# Mutating a minibinder against methylglyoxal synthase

The binder covers a mostly helical patch of methylglyoxal synthase, where leucines, alanines and glycine lie among polar and charged side chains, with loops along the edge. Structures and binding effects here are all computed, and none has been measured.

Target sequence: MPPKPRIALIAHDHKKDDIVAFAARHRAFLSQCELLATGTTGGRLIDEVGLDVTRMLSGPWGGDLQIGAQLAEGRVSAVVFLRDPMTPQPHEPDINALVRACDVHNVPCATNVASAELLLAGLARENGAAQAG

Starting minibinder, 87 residues: SNSLYGGGRLYRIWERYKRRILREVRRRDLDGEEVVELLSEAFIEFFEELRREYDDEDEFGRDKSLVINRIFDDIPEIIREWRRRRQ

Folding the sequences together gives this model.
């Protein structure tokens, strides 16, 4: 049996409501996946959506680096990182670094809800095709 | 240059952890779960040590952001070394 898709879910503070709502809309598919999330986001996904999520450290304490290690090892199927484009950004290296890691390892990365919707639809279609074959 | 103090302090601290990680992947027969855990533990220890070097949270936050980019650049090198060891 092919392994479950592993999906990392990350959001900036004022995008956490958005990622929780997104996860709720896709609960059926996400329940079939291995889920990683940064600590605060992971907590809300567990409590508010009822998903089984492996919680990394919070983003400020290295949770994104933990996801980076899993990306480089080859275990991650996709990343959803909902960032706030309106936040002042004198130092945006965390966002750029994780996105660049996804590029280096050829892992799909969605940084907004519209992209995340398309990404999950594609993963769900591929997962359904593999199960049907 | 990177920071007011020339990033050397930040990168020297990280280089010590990087050298330790590389030594471990060369010396041990780690599987994929073990190498990810080794990295995760090192990140925790590194940020705890880095935080102790700062009295000012804003300065810590800025410097942390800078070194995170370097760590992300180093992770593929570490994984390549780990994979080479398994051959």
């Amino acid at each position: 049996m092919p392994p479950k898709p592993r999906i990392a879910l990350i959001a900036h503070d004022h995008k956490k409501d958005d990622i929780v709502a997104f996860a709720a809309r896709h609960r059926a598919f996400l329940s079939q996946c291995e889920l990683l999330a940064t600590g605060t986001t992971g907590g809300r996904l567990i409590d508010e959506v009822g998903l089984d999520v492996t919680r990394m450290l919070s983003g400020p304490w290295g949770g994104d680096l933990q996801i980076g290690a899993q990306l480089a090892e080859g275990r991650v199927s996709a990343v959803v990182f909902l960032r706030d484009p309106m936040t002042p950004q004198p130092h945006e290296p965390d966002i750029n670094a994780l996105v660049r890691a996804c590029d280096v390892h050829n892992v799909p990365c969605a940084t907004n809800v519209a992209s995340a919707e398309l990404l999950l639809a594609g993963l769900a279609r591929e997962n359904g095709a593999a199960q049907a074959g | 240059s990177n920071s007011l103090y020339g990033g050397g302090r930040l990168y020297r601290i990280w280089e010590r952890y990087k050298r330790r990680i590389l030594r471990e992947v060369r010396r041990r027969d780690l599987d994929g779960e073990e190498v990810v855990e080794l990295l995760s533990e090192a990140f925790i220890e590194f940020f705890e040590e880095l935080r102790r070097e700062y009295d000012d949270e804003d300065e810590f936050g800025r410097d942390k952001s800078l070194v995170i980019n370097r760590i992300f650049d180093d992770i593929p090198e570490i994984i390549r070394e780990w994979r080479r060891r398994r051959q």

The binder's helices 2 and 3 lie against the target helix carrying Leu65 and Ala69. Helix 3 also reaches the target loop around Pro60 and the helical stretch from Pro93 to His105. Each mutant is made from, and compared with, the best design so far.

## 1. F72A

F72A is predicted to bind worse than the starting design, so Phe72 stays. This helix 3 ring rests against the target's Asp64, Leu65, Gly68, Ala97, Leu98 and Ala101, bridging two helices. The alanine cannot be placed reliably, but a methyl group would presumably leave much of that space empty.

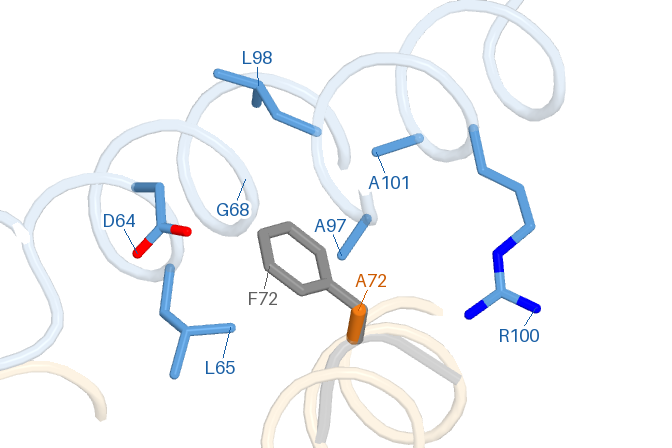
F72A, with the old side chain gray, the new one orange, and target residues including Leu65, Gly68, Ala97 and Leu98 blue. These views use one predicted model apiece and draw its polar contacts as dashes; only those that persist from model to model count as bonds in the text.

## 2. I71L

I71L leaves predicted binding about the same and is not kept. Both isomers touch the target's Leu65 from helix 3, so moving the side chain's branch seems to matter little in this design.

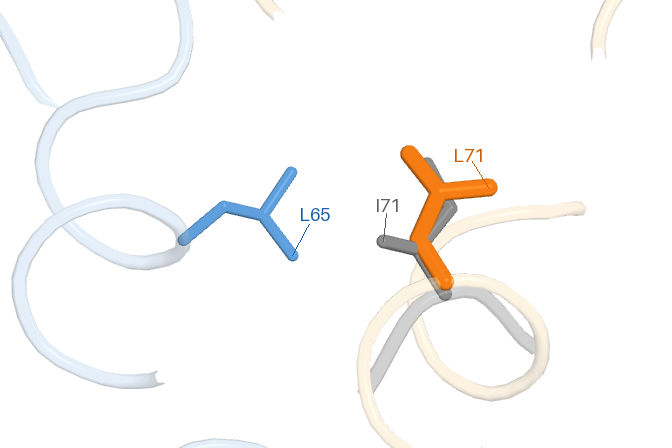
I71L beside the target's Leu65.

## 3. R51E

The R51E mutant is a better predicted binder and becomes the best design so far. Arginine and glutamate alike only graze the target's Trp61 from helix 2. The charge reversal may play a part, but the contacts do not explain the gain.

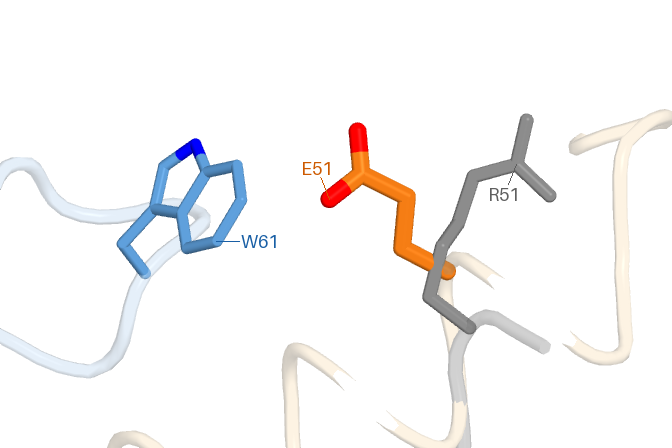
R51E with the target's Trp61.

## 4. G61F

G61F is expected to enhance affinity greatly, and it is carried forward with R51E. Glycine at this helix 3 position has no lasting contact, whereas phenylalanine lies against the target's Pro60, Trp61 and His91. Burying a ring among these cyclic side chains probably supplies the gain. Elsewhere, the binder's Ile68 picks up target Ala97, while its Trp82 leaves target Glu73 and its Arg83 loses a hydrogen bond to target Ala72.

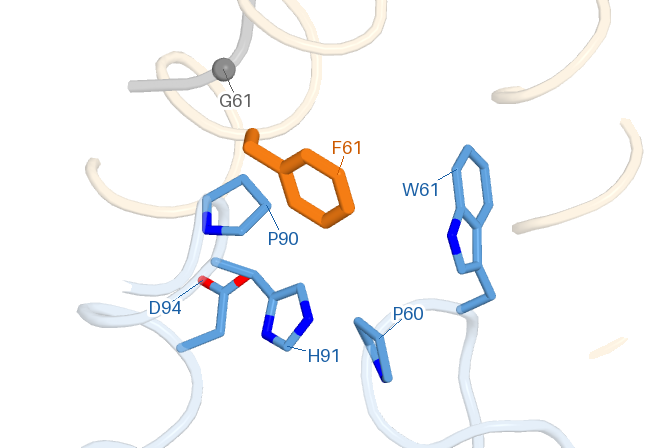
G61F among target residues Pro60, Trp61, Pro90, His91 and Asp94.

## 5. S40E

With S40E, the design is predicted to bind far worse, so Ser40 remains. The serine, on helix 2, hydrogen-bonds to the target's Gln66. Glutamate touches that residue without the bond, suggesting that a short hydroxyl fits here better than a long, charged side chain.

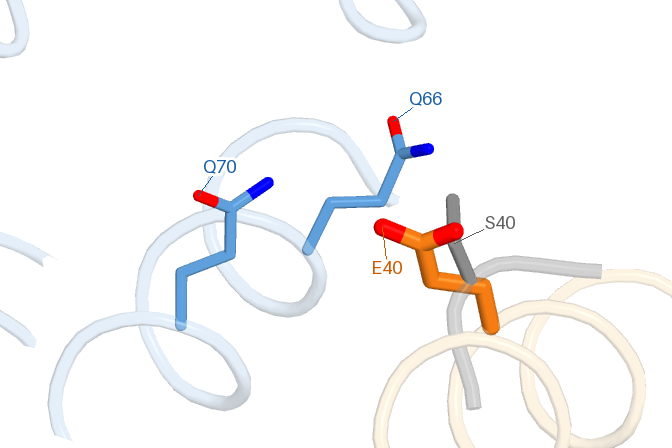
S40E near the target's Gln66 and Gln70.

## 6. F47L

F47L gives a much poorer predicted binder and is dropped. From helix 2, Phe47 spans the target's Trp61, Gly62 and Leu65, while leucine reaches only Trp61. New contacts, including a hydrogen bond from binder Asp58 to target His91, apparently cannot make up for the lost coverage.

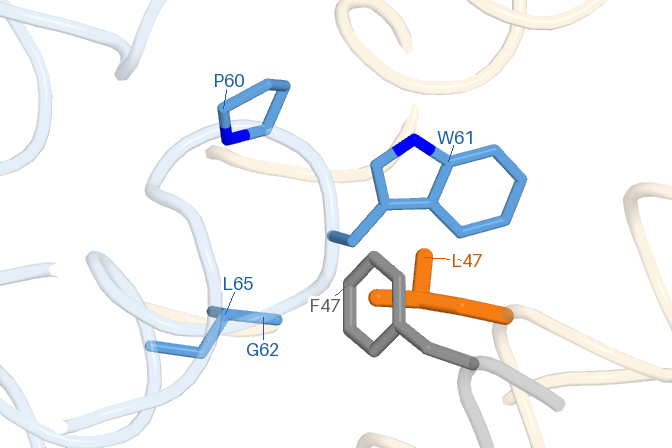
F47L with target residues Pro60, Trp61, Gly62 and Leu65.

## 7. F47W

F47W is expected to reduce affinity sharply, and Phe47 stays. Tryptophan keeps the same target partners, but the binder's Phe61 loses target Pro60 and its Glu57 loses target Trp61. The larger ring may disturb its neighbours, which together with the leucine result suggests a site sized for phenylalanine.

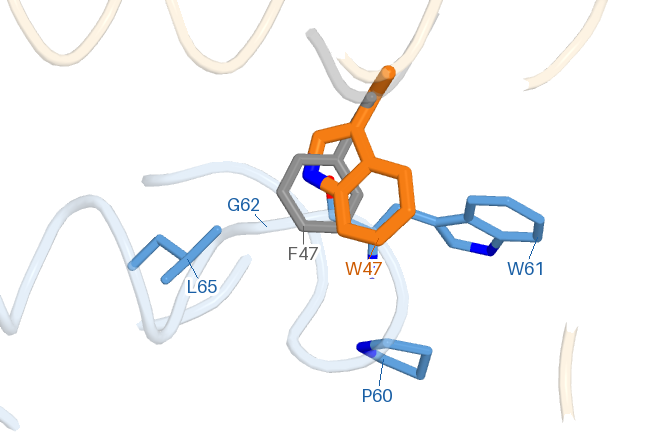
F47W alongside the target's Pro60, Trp61, Gly62 and Leu65.

## 8. F61W

The F61W mutant is predicted to bind much worse and is set aside. On the target, the new tryptophan keeps Pro60 and adds Pro90, but gives up Trp61 and His91. Being aromatic seems insufficient, perhaps because the bulkier indole cannot sit where the phenyl ring does.

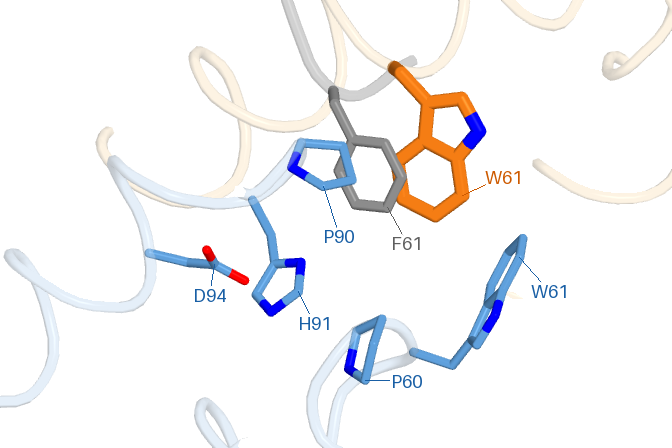
F61W amid the target's Pro60, Trp61, Pro90, His91 and Asp94.

## 9. F61N

F61N makes a far poorer predicted binder, so it is discarded. Asparagine merely brushes the target's His91 and loses the packing against its Pro60 and Trp61. A small polar amide likely offers too little nonpolar surface for these loops.

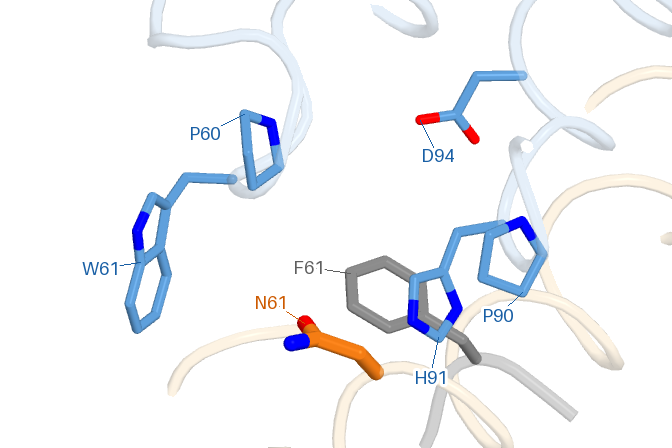
F61N with target residues Pro60, Trp61, Pro90, His91 and Asp94.

## 10. K64V

K64V is expected to reduce affinity greatly, and Lys64 is retained. From helix 3, the lysine hydrogen-bonds to the backbone of target Pro60 and forms a salt bridge with target Asp94. Valine makes no stable contact, probably because it lacks both the reach and the charged amine.

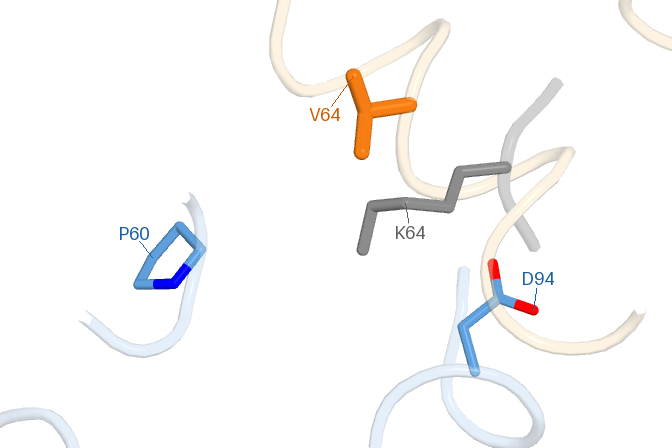
K64V near the target's Pro60 and Asp94.

## 11. E33Q

With E33Q, the binder is predicted to bind far worse, so Glu33 stays on helix 2. Its salt bridge to the target's Arg75 becomes a hydrogen bond, and binder Glu57 slips off target Trp61. Since glutamine is nearly the same size, the missing charge is the likely cause.

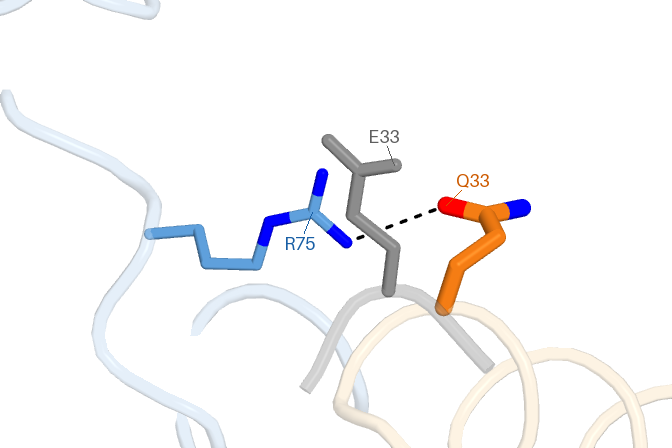
E33Q beside the target's Arg75.

## 12. I79N

The I79N mutant is a much poorer predicted binder and goes no further. Isoleucine on helix 3 contacts the target's Ala72 and Glu73, while asparagine keeps only Ala72. The binder's Ile68, Phe72 and Ile75 also each lose some contact, so a small polar residue here may loosen packing along the helix.

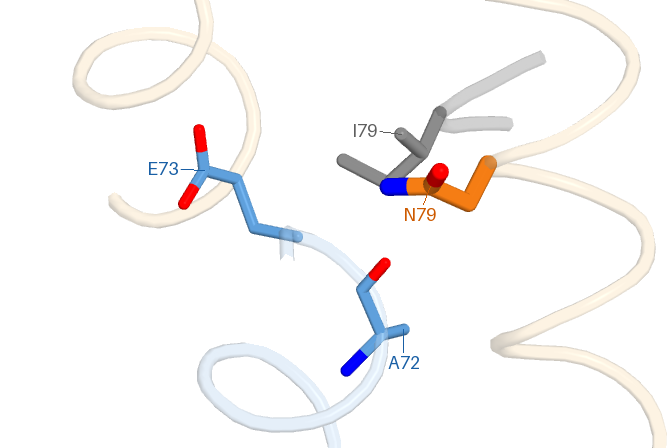
I79N with the target's Ala72 and Glu73.

## 13. I71L

I71L, now alongside R51E and G61F, is predicted to bind better and joins the best design so far. Leucine meets target Leu65 just as isoleucine does, and binder Val36 gains contact with target Ala69. A subtle shift in how the helices sit could explain why the earlier neutral mutation now helps, though the local contacts do not show it.

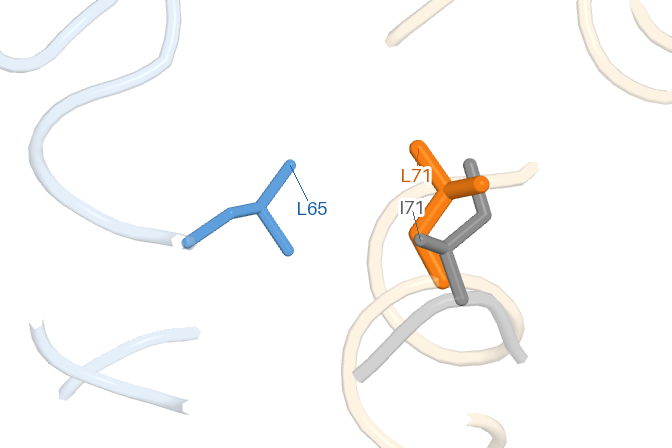
I71L next to target residue Leu65.

## 14. E57H

E57H is expected to reduce affinity steeply and is not adopted. Glu57, on helix 3, leans on the target's Trp61, whereas histidine finds no consistent partner. Glutamate's flexible chain may follow the indole surface in a way the rigid imidazole cannot.

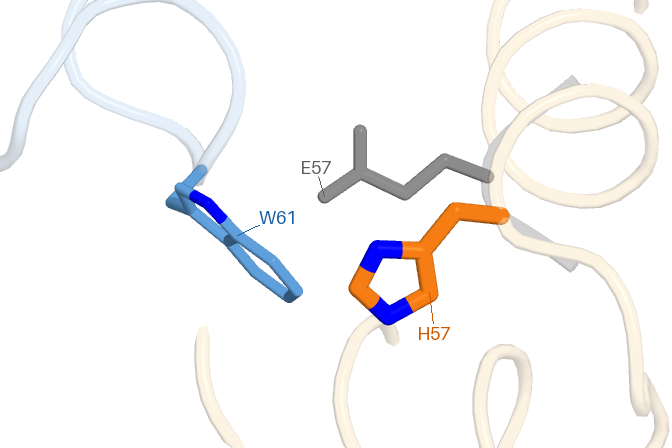
E57H with the target's Trp61.

## 15. I79Y

The I79Y mutant is predicted to bind about equally well, so Ile79 stays. Tyrosine keeps the contact with target Ala72, adds Glu73 and hydrogen-bonds to the backbone of Ala69. Meanwhile, binder Val36 loses target Ala69, and binder Arg83 loses its hydrogen bond to the backbone of target Glu73. The gains and losses plausibly cancel.

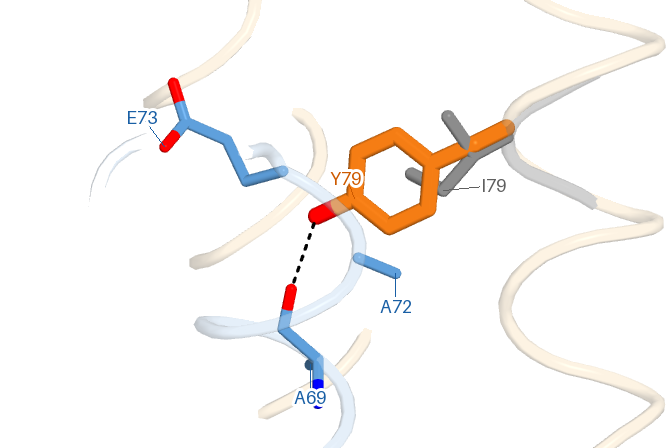
I79Y near target residues Ala69, Ala72 and Glu73.

## 16. F61R

F61R yields a far poorer predicted binder, leaving Phe61 in place. Arginine only skims the target's Pro60 and His91 and misses its Trp61. The salt bridge from binder Lys64 to target Asp94 also disappears. A flexible, charged chain seems a poor substitute for a compact nonpolar ring here.

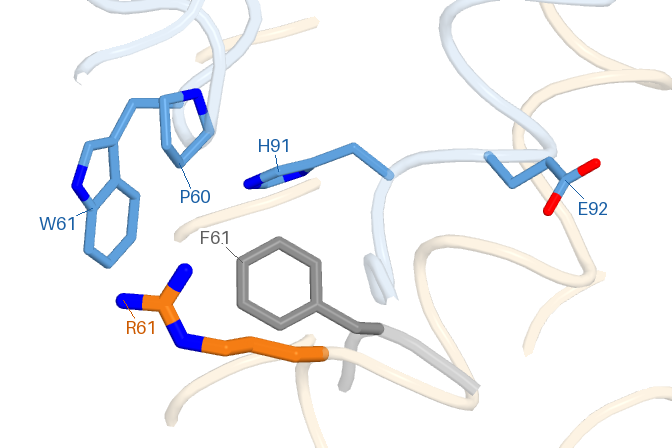
F61R among the target's Pro60, Trp61, His91 and Glu92.

## 17. E51D

E51D is expected to leave affinity essentially unchanged, and Glu51 is kept. In this design the glutamate rests against target Trp61, which the shorter aspartate hardly reaches. Together with R51E, this suggests that charge matters more at this position than that contact does.

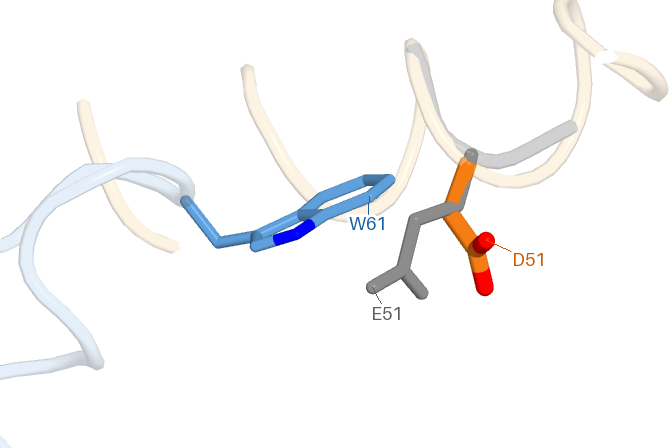
E51D beside the target's Trp61.

## What this target wants from a binder

The best design overall carries R51E, G61F and I71L. It is predicted to bind far better than the start, and its interface is modelled with confidence.

Final sequence: SNSLYGGGRLYRIWERYKRRILREVRRRDLDGEEVVELLSEAFIEFFEELEREYDDEDEFFRDKSLVINRLFDDIPEIIREWRRRRQ

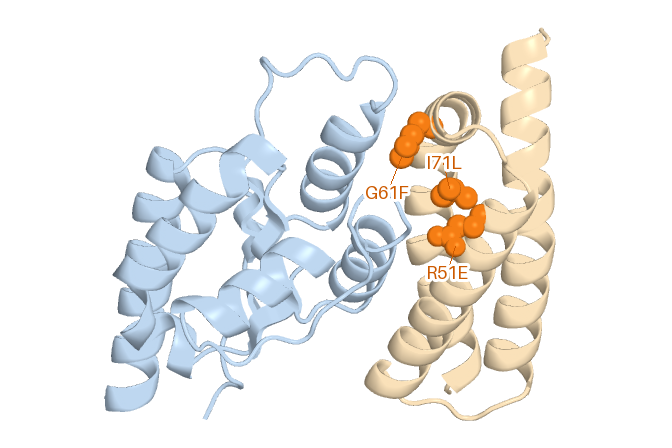
The final complex, with the target pale blue, the binder pale orange, and the side chains changed by R51E, G61F and I71L as orange spheres.

The predictions favor phenylalanine at binder positions 47, 61 and 72. Phe72 bridges the target's helices, Phe47 covers its Trp61, Gly62 and Leu65, and Phe61 fits among its Pro60, Trp61 and His91. Leucine is preferred at binder position 71 once the other two mutations are present, and position 79 accepts isoleucine or tyrosine.

Around this core, the predictions favor specific polar pairs: binder Glu33 with target Arg75, binder Ser40 with target Gln66, and binder Lys64 with target Asp94 and the Pro60 backbone. Near the target's Trp61, they favor glutamate at binder position 57 and either acidic residue at 51.

To preserve predicted affinity, avoid shrinking any of the three phenylalanines, enlarging 47 or 61 to tryptophan, or placing asparagine or arginine at 61, histidine at 57 or asparagine at 79. Keep the polar pairs intact too, since even swapping an acid for its amide at position 33 carries a large predicted cost.